User: The target is a Dabb family protein from an Actinomycetota bacterium: MITHVVMMKLHDPADRVEAATRLRSMQGQIPELLSVEVLIDSLGRDGCFDLVLRSTHTDEHGLIGYLEHPVHQELLAWLRPRLADRAVVDAQ

The starting minibinder is: SAKEKPMSPDEFIAALRDFADRVIKSGASAAEVRQFAEETSALIRKGAKPRITRDADDEDDSV

Co-folded model of the target and the binder:
């Protein structure tokens, strides 16, 4: 099982609630997405990340299928212009 | 091109703990948030290699 963790900083922290809602909504729409959890930080401008996603996938093929899935790609089209930074780890 | 050097596991864990502390200070359930951070940190210590993508890199779909 692969655990996928993404810490995200947004250009506008006010978007973090909508971002979390969209990220959480992927649950149940993507077969390769076994689980997704999203936490939101408070409004800090002291270099903190604004939200964190943790997802699980069967294996590397499942992670790739998630990333390439049309639902994920459509969400990314909305999210990418709003992202300032990401820190990503994949653990098996 | 690489935006930044790879983030060390310790740096990722420290950033995650800082994030968790901020979430708790904003009124979230401390037990659930700490458990999230501790579980994730344990997985990372087992061999994960964190990385930073500065800017919205069009080649990186990792979300």
């Amino acid at each position: 099982m692969i655990t996928h963790v993404v810490m995200m900083k947004l250009h506008d922290p006010a978007d973090r609630v909508e971002a979390a809602t969209r990220l959480r909504s992927m649950q149940g729409q993507i077969p390769e997405l076994l689980s997704v959890e999203v936490l939101i930080d408070s409004l800090g401008r002291d270099g903190c990340f604004d939200l964190v996603l943790r997802s699980t996938h069967t294996d590397e093929h499942g992670l790739i299928g998630y990333l390439e899935h049309p639902v994920h790609q459509e969400l990314l089209a909305w999210l990418r212009p709003r992202l300032a930074d990401r820190a990503v780890v994949d653990a098996q | 091109s690489a935006k930044e050097k790879p983030m060390s596991p310790d740096e990722f864990i420290a950033a995650l703990r800082d994030f968790a502390d901020r979430v708790i200070k904003s009124g979230a359930s401390a037990a659930e948030v700490r458990q999230f951070a501790e579980e994730t940190s344990a997985l990372i210590r087992k061999g994960a290699k964190p990385r930073i993508t500065r800017d919205a890199d069009d080649e990186d779909d990792s979300v």

How does it sit?

Reply: Its two helices lie across the target's strands, with binder Phe12, Phe19 and Phe36 against largely nonpolar patches. A short binder strand pairs with target Arg86 and Val88, and the acidic tail reaches the helical region around target Arg80. Every structure and effect on binding here is a computational judgment from a prediction of the interface, with nothing measured.

User: Would the binder's Glu39 to Phe variant bind less well than the start?

Reply: Yes, it is predicted to bind less well. Glu39, in the second helix, forms a salt bridge with target Arg54. Phe rests against that arginine but cannot balance its charge, and binder Phe36 and Thr40 lose their hydrogen bonds to it. The swap probably unsettles a small polar network, and the start remains the current lead.

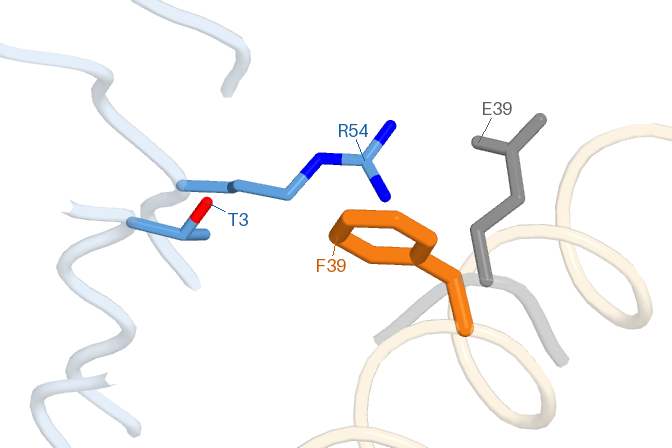
Glu39 to Phe is shown near target Thr3 and Arg54, with the old side chain gray, the new one orange and target residues blue. Throughout, dashed lines are the polar contacts of just the one model drawn; the description keeps to bonds found in a majority of the models.

User: Can you tell me whether Phe36 to Leu with Ala56 to Leu damages the interface?

Reply: Yes, predicted binding suffers, so neither is kept. In the second helix, Leu36 still reaches target Val52 and Arg54 but misses Glu37 and Leu39, which the ring covers. Loop residue Leu56 gains contact with target Leu83 and Ala84. The lost coverage may outweigh that gain, though this step cannot separate the swaps.

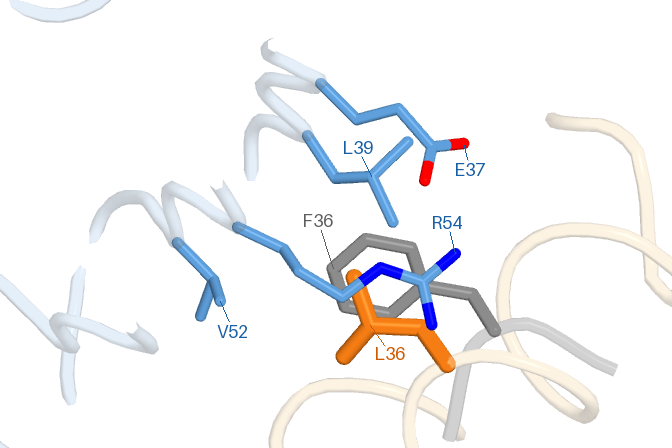
Phe36 to Leu is shown with target Glu37, Leu39, Val52 and Arg54.

User: Classify the effect of Lys25 to Glu on binding as increased, decreased or unchanged.

Reply: Increased, in the prediction. Lys25, in the first helix, has no steady partner, whereas Glu forms a salt bridge with Arg45 in a target loop. Offering that arginine an opposite charge plausibly explains the gain. This variant becomes the current lead.

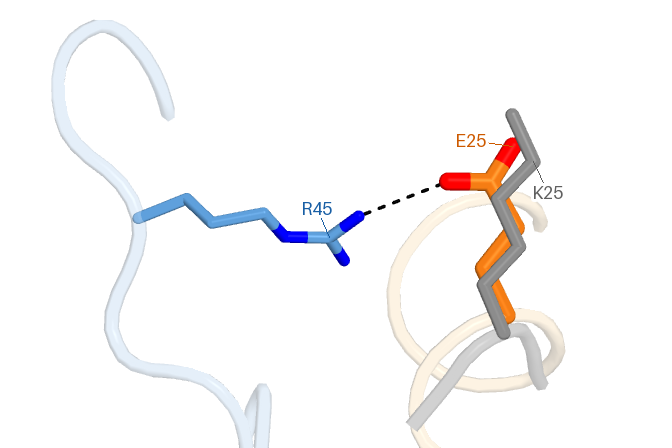
Lys25 to Glu is shown beside target Arg45.

User: Would Thr53 to Ile disrupt binding?

Reply: No, it is expected to enhance binding, and it joins Glu25 in the current lead. Before this swap, Thr53 has no steady contact, although it does in the starting design. Ile lies against target Arg86 and pairs with its backbone, while binder Arg51 regains its backbone bond to target Val88 and salt bridge to Asp90. Ile suits strands and may steady this pairing.

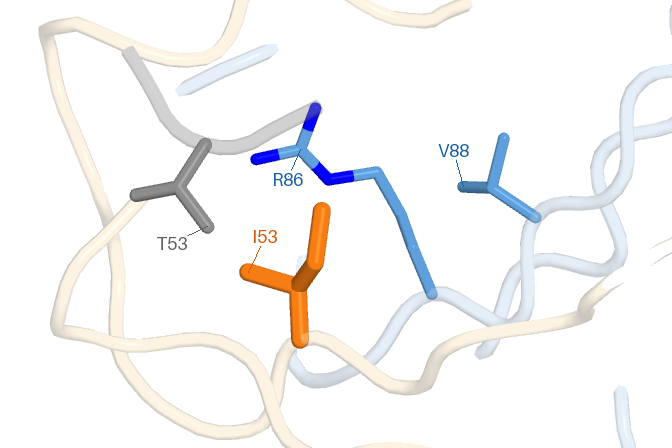
Thr53 to Ile is shown with target Arg86 and Val88, the old binder laid onto the new pose.

User: Would the Val63 to Leu variant bind less well than the current lead?

Reply: Yes, less well by prediction, so Val stays. The binder's last residue keeps its backbone hydrogen bonds to target His4, Tyr66 and His72, and Leu adds target Met8 and Leu83 to its nonpolar neighbors. Binder Asp57 loses a backbone bond to target Arg80, but the contacts do not clearly explain the decline.

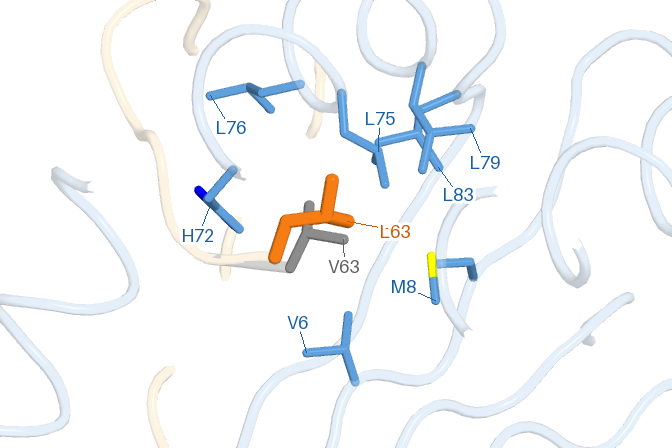
Val63 to Leu is shown among target Val6, Met8, His72, Leu75, Leu76, Leu79 and Leu83.

User: Does Arg22 to Asp with Thr40 to Asp damage the interface?

Reply: Yes, predicted binding suffers greatly, and both are dropped. In the first helix, Asp22 turns a like-charge encounter with target Arg45 into a salt bridge, but now sits near the negative target Asp41. In the second, Asp40 trades a hydrogen bond to target Arg54 for a salt bridge, placing charge against nonpolar target Val5. Binder Ser26 also loses target Ser42. Either acid may be poorly suited to its surroundings.

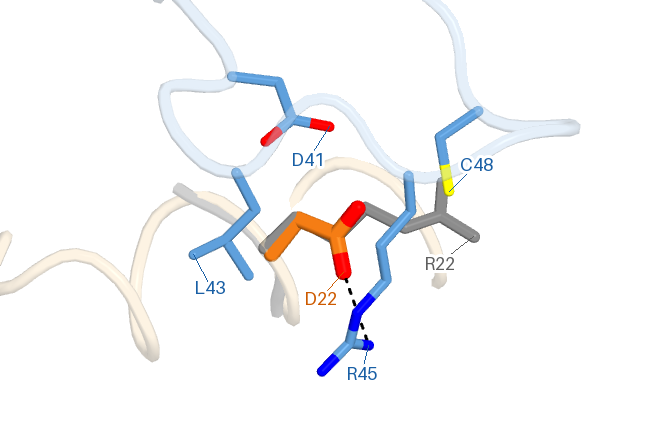
Arg22 to Asp is shown with target Asp41, Leu43, Arg45 and Cys48.

User: Is binding increased, decreased or unchanged by Glu39 to Lys with Asp61 to Gln?

Reply: Sharply decreased, as modelled. Lys39 only grazes target Arg54, where Glu forms a salt bridge. In the tail, Gln61 keeps contact with target Gln73 and Leu76 but gives up the bridge to Arg80. Two target arginines thus lose acidic partners, a likely cause, and the current lead stands.

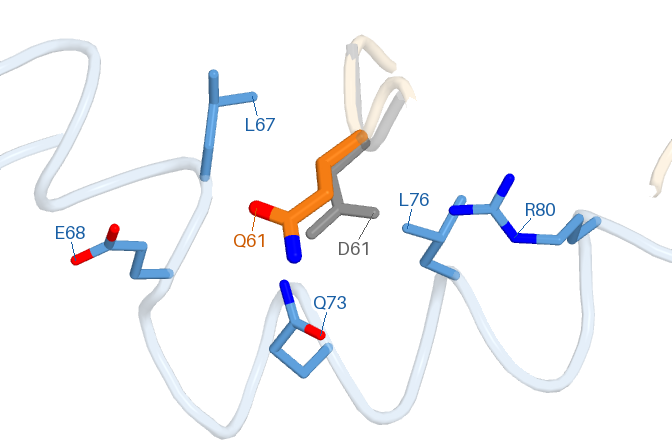
Asp61 to Gln is shown with target Leu67, Glu68, Gln73, Leu76 and Arg80.

User: Would Ser26 to His with Phe36 to Tyr disrupt binding?

Reply: Yes, binding is predicted to be badly disrupted, so neither carries forward. His26, in the first helix, still touches target Leu43 but loses serine's hydrogen bond to target Ser42, and the bridge from binder Glu25 to target Arg45 disappears. Tyr36 adds a hydrogen bond to the backbone of target Arg54 while leaving Glu37. A looser hold on the target loop may contribute, though neither swap is isolated.

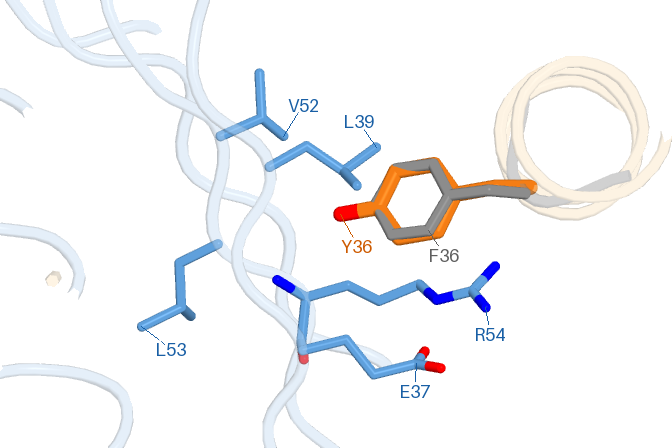
Phe36 to Tyr is shown with target Glu37, Leu39, Val52, Leu53 and Arg54.

User: Would a variant with Phe12 to Trp and Ile52 to Val bind less well?

Reply: Yes, far less well in the prediction, leaving the current lead in place. Phe12, in the first helix, nestles among target Val5, Met7, Ala87, Val88 and Val89. Trp loses Ala87 and Val88, and binder Ala15 comes off target Met7. Binder strand position 52 only brushes the target either way, so a poor fit of the larger ring seems the likelier cause.

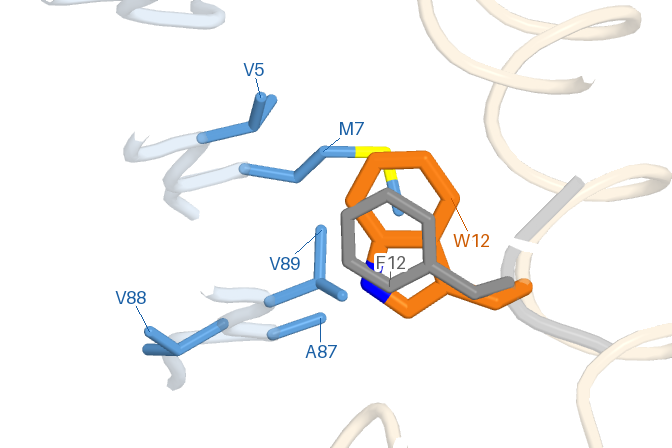
Phe12 to Trp is shown among target Val5, Met7, Ala87, Val88 and Val89.

User: Can you tell me whether Thr40 to Glu with Asp57 to Asn harms the interface?

Reply: Yes, computed binding suffers heavily, and both are set aside. Glu40 forms a salt bridge with target Arg54, but binder Phe36 loses its backbone bond to that arginine, and charge again lies against target Val5. In the tail, Asn57 lets go of target Arg80. An acid at position 40 looks unfavorable, although both examples come with another swap.

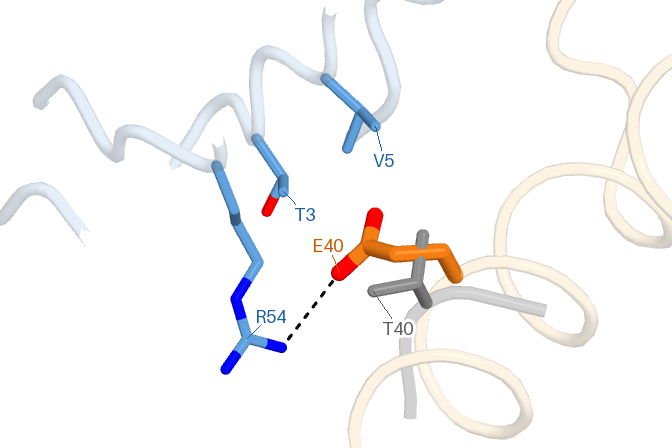
Thr40 to Glu is shown with target Thr3, Val5 and Arg54.

User: How would you classify the effect of Ser62 to Leu on binding?

Reply: Decreased, by prediction, so Ser stays. This tail serine makes a backbone hydrogen bond to target Arg86 and rests on Val88, while Leu merely skims them. Binder Ile53 also loses its backbone pairing with target Arg86, suggesting that bulk here disturbs the neighboring strand.

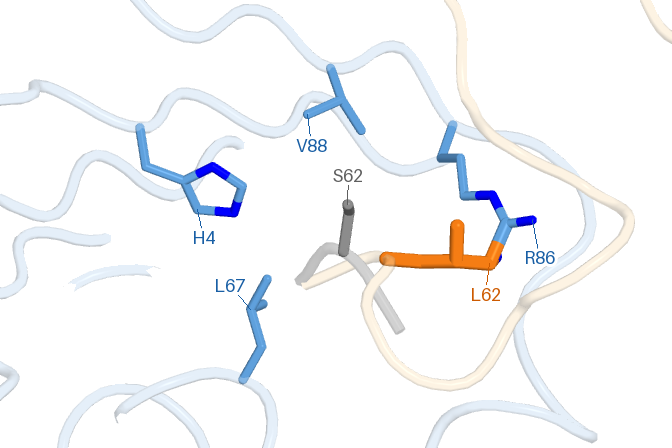
Ser62 to Leu is shown with target His4, Leu67, Arg86 and Val88.

User: Would Ile53 to Asp with Asp61 to Tyr disrupt binding?

Reply: Yes, modelled binding weakens, and the current lead is unchanged. Asp53 gains a salt bridge to target Arg86 at the expense of backbone pairing. Tyr61 leans on target Arg80 and Arg86 but loses the bridge to Arg80 and the hydrogen bond to Gln73. Binder Lys3 picks up backbone bonds to target Ala84 and Arg86, apparently without making up the difference.

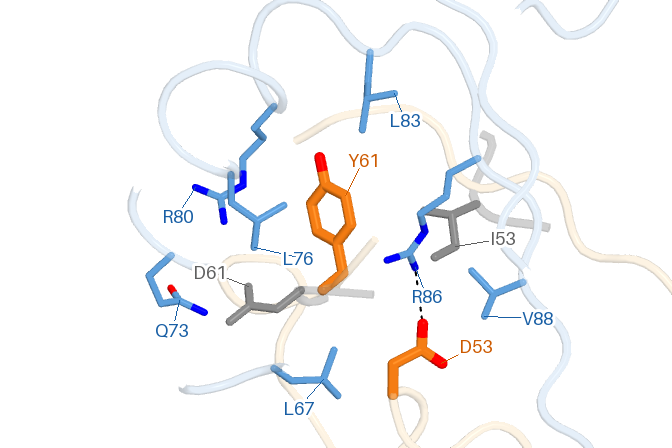
Asp61 to Tyr and Ile53 to Asp are shown with target Leu67, Gln73, Leu76, Arg80, Leu83, Arg86 and Val88.

User: Would the Phe36 to Arg variant bind less well than the current lead?

Reply: Yes, it is predicted to bind far less well, so Phe stays. Arg forms a salt bridge with target Glu37 but abandons Leu39 and Val52 and brings positive charge close to target Arg54. This lone swap suggests that covering the nonpolar patch matters more than pairing with the acid at its edge.

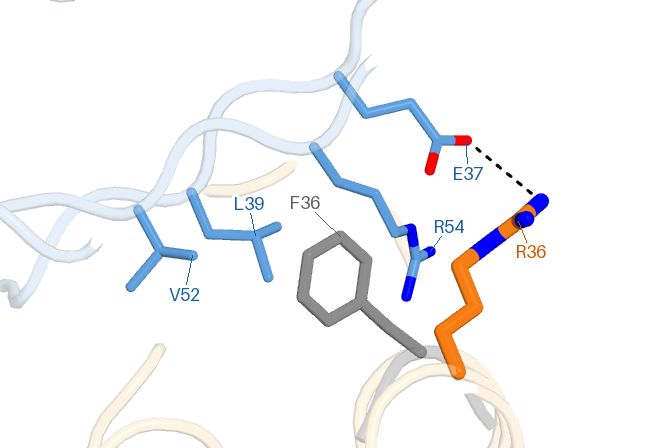
Phe36 to Arg is shown with target Glu37, Leu39, Val52 and Arg54.

User: Does Phe19 to Ile with Asp55 to Gly damage the interface?

Reply: No, it is predicted to benefit binding, and both enter the current lead. In the first helix, the smaller Ile19 keeps only target Asp50, Leu51 and Val52, while binder Val23 takes over target Leu39 and Ile40. In the loop after the strand, Asp55 has no steady contact, but Gly pairs with the backbone of target Ala84. A better seated helix or glycine's flexibility could each be responsible.

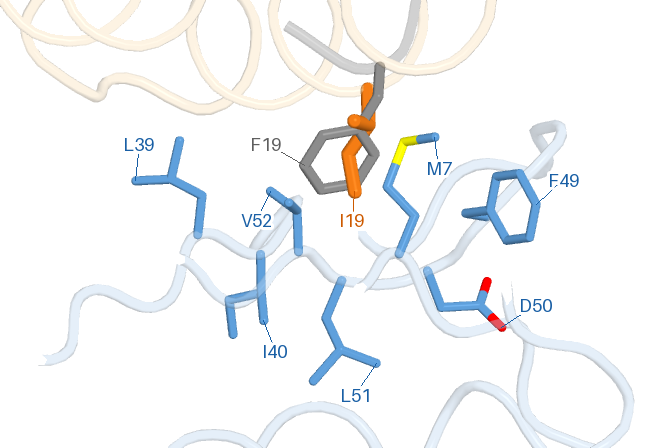
Phe19 to Ile is shown among target Met7, Leu39, Ile40, Phe49, Asp50, Leu51 and Val52.

User: Classify binding after Ala15 to Val with Phe36 to Lys as increased, decreased or unchanged.

Reply: Greatly decreased, as computed, so neither is kept. Val15, in the first helix, touches target Met7 and Phe49 just as Ala does. Lys36 bridges to target Glu37 but leaves Leu39, Val52 and Arg54, and binder Leu16 and Ile19 lose contacts too. This resembles the arginine step, though Val15 may share the blame.

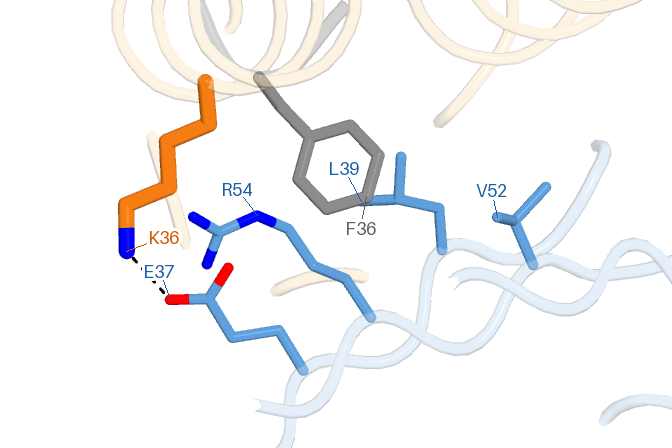
Phe36 to Lys is shown with target Glu37, Leu39, Val52 and Arg54.

User: Would Phe12 to Val disrupt binding?

Reply: Yes, severe disruption is predicted, and Phe stays. Val reaches only target Met7, giving up Val5, Ala87, Val88 and Val89. It is still nonpolar, but seems too short to span this patch.

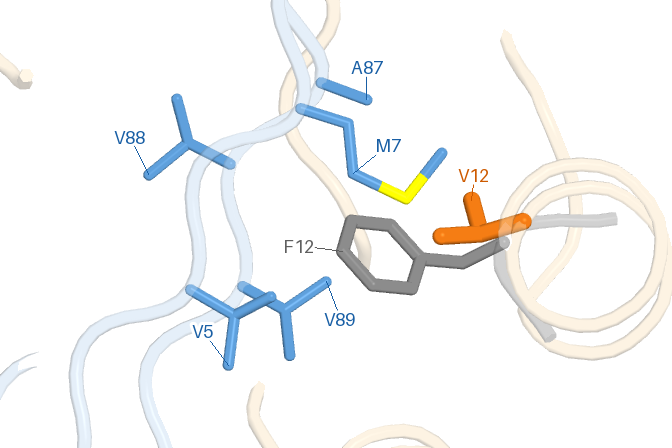
Phe12 to Val is shown among target Val5, Met7, Ala87, Val88 and Val89.

User: Which design comes out best overall?

Reply: The one carrying Phe19 to Ile, Lys25 to Glu, Thr53 to Ile and Asp55 to Gly. It is predicted to bind far better than the start, with a confidently modelled interface.

Its sequence is: SAKEKPMSPDEFIAALRDIADRVIESGASAAEVRQFAEETSALIRKGAKPRIIRGADDEDDSV

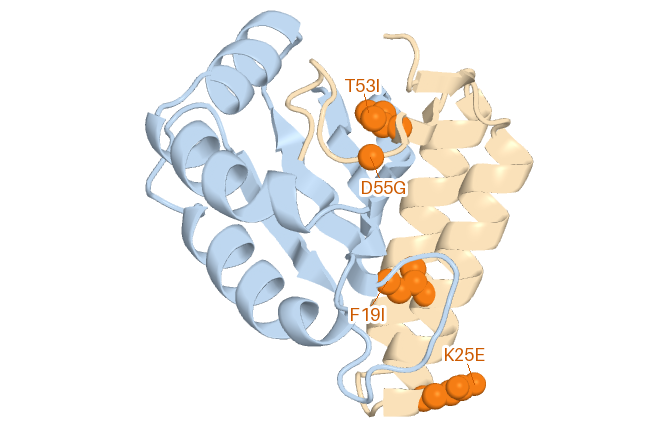
The final complex is shown with the target pale blue, the binder pale orange and side chains that differ from the start as orange spheres.

User: What does this target want from a binder?

Reply: The predictions favor well-fitted nonpolar side chains over its strands: binder Phe12 on the patch around target Val5 and Val89, and binder Phe36 over target Leu39 and Val52. Around these, they favor acids facing arginines, with binder Glu25, Glu39 and probably Asp61 meeting target Arg45, Arg54 and Arg80 respectively. They also favor backbone pairing along target Ala84 to Val88, supported by binder Ile53. Binder Ile19 and Gly55 are favored as a pair.

They disfavor shrinking binder Phe12, putting positive charge at 36, removing the acid at 39, and placing Leu at 62 or 63. Paired swaps also caution against Trp at 12 and acids at 40. Above all, the predictions argue against adding a salt bridge at the cost of nonpolar coverage or backbone pairing.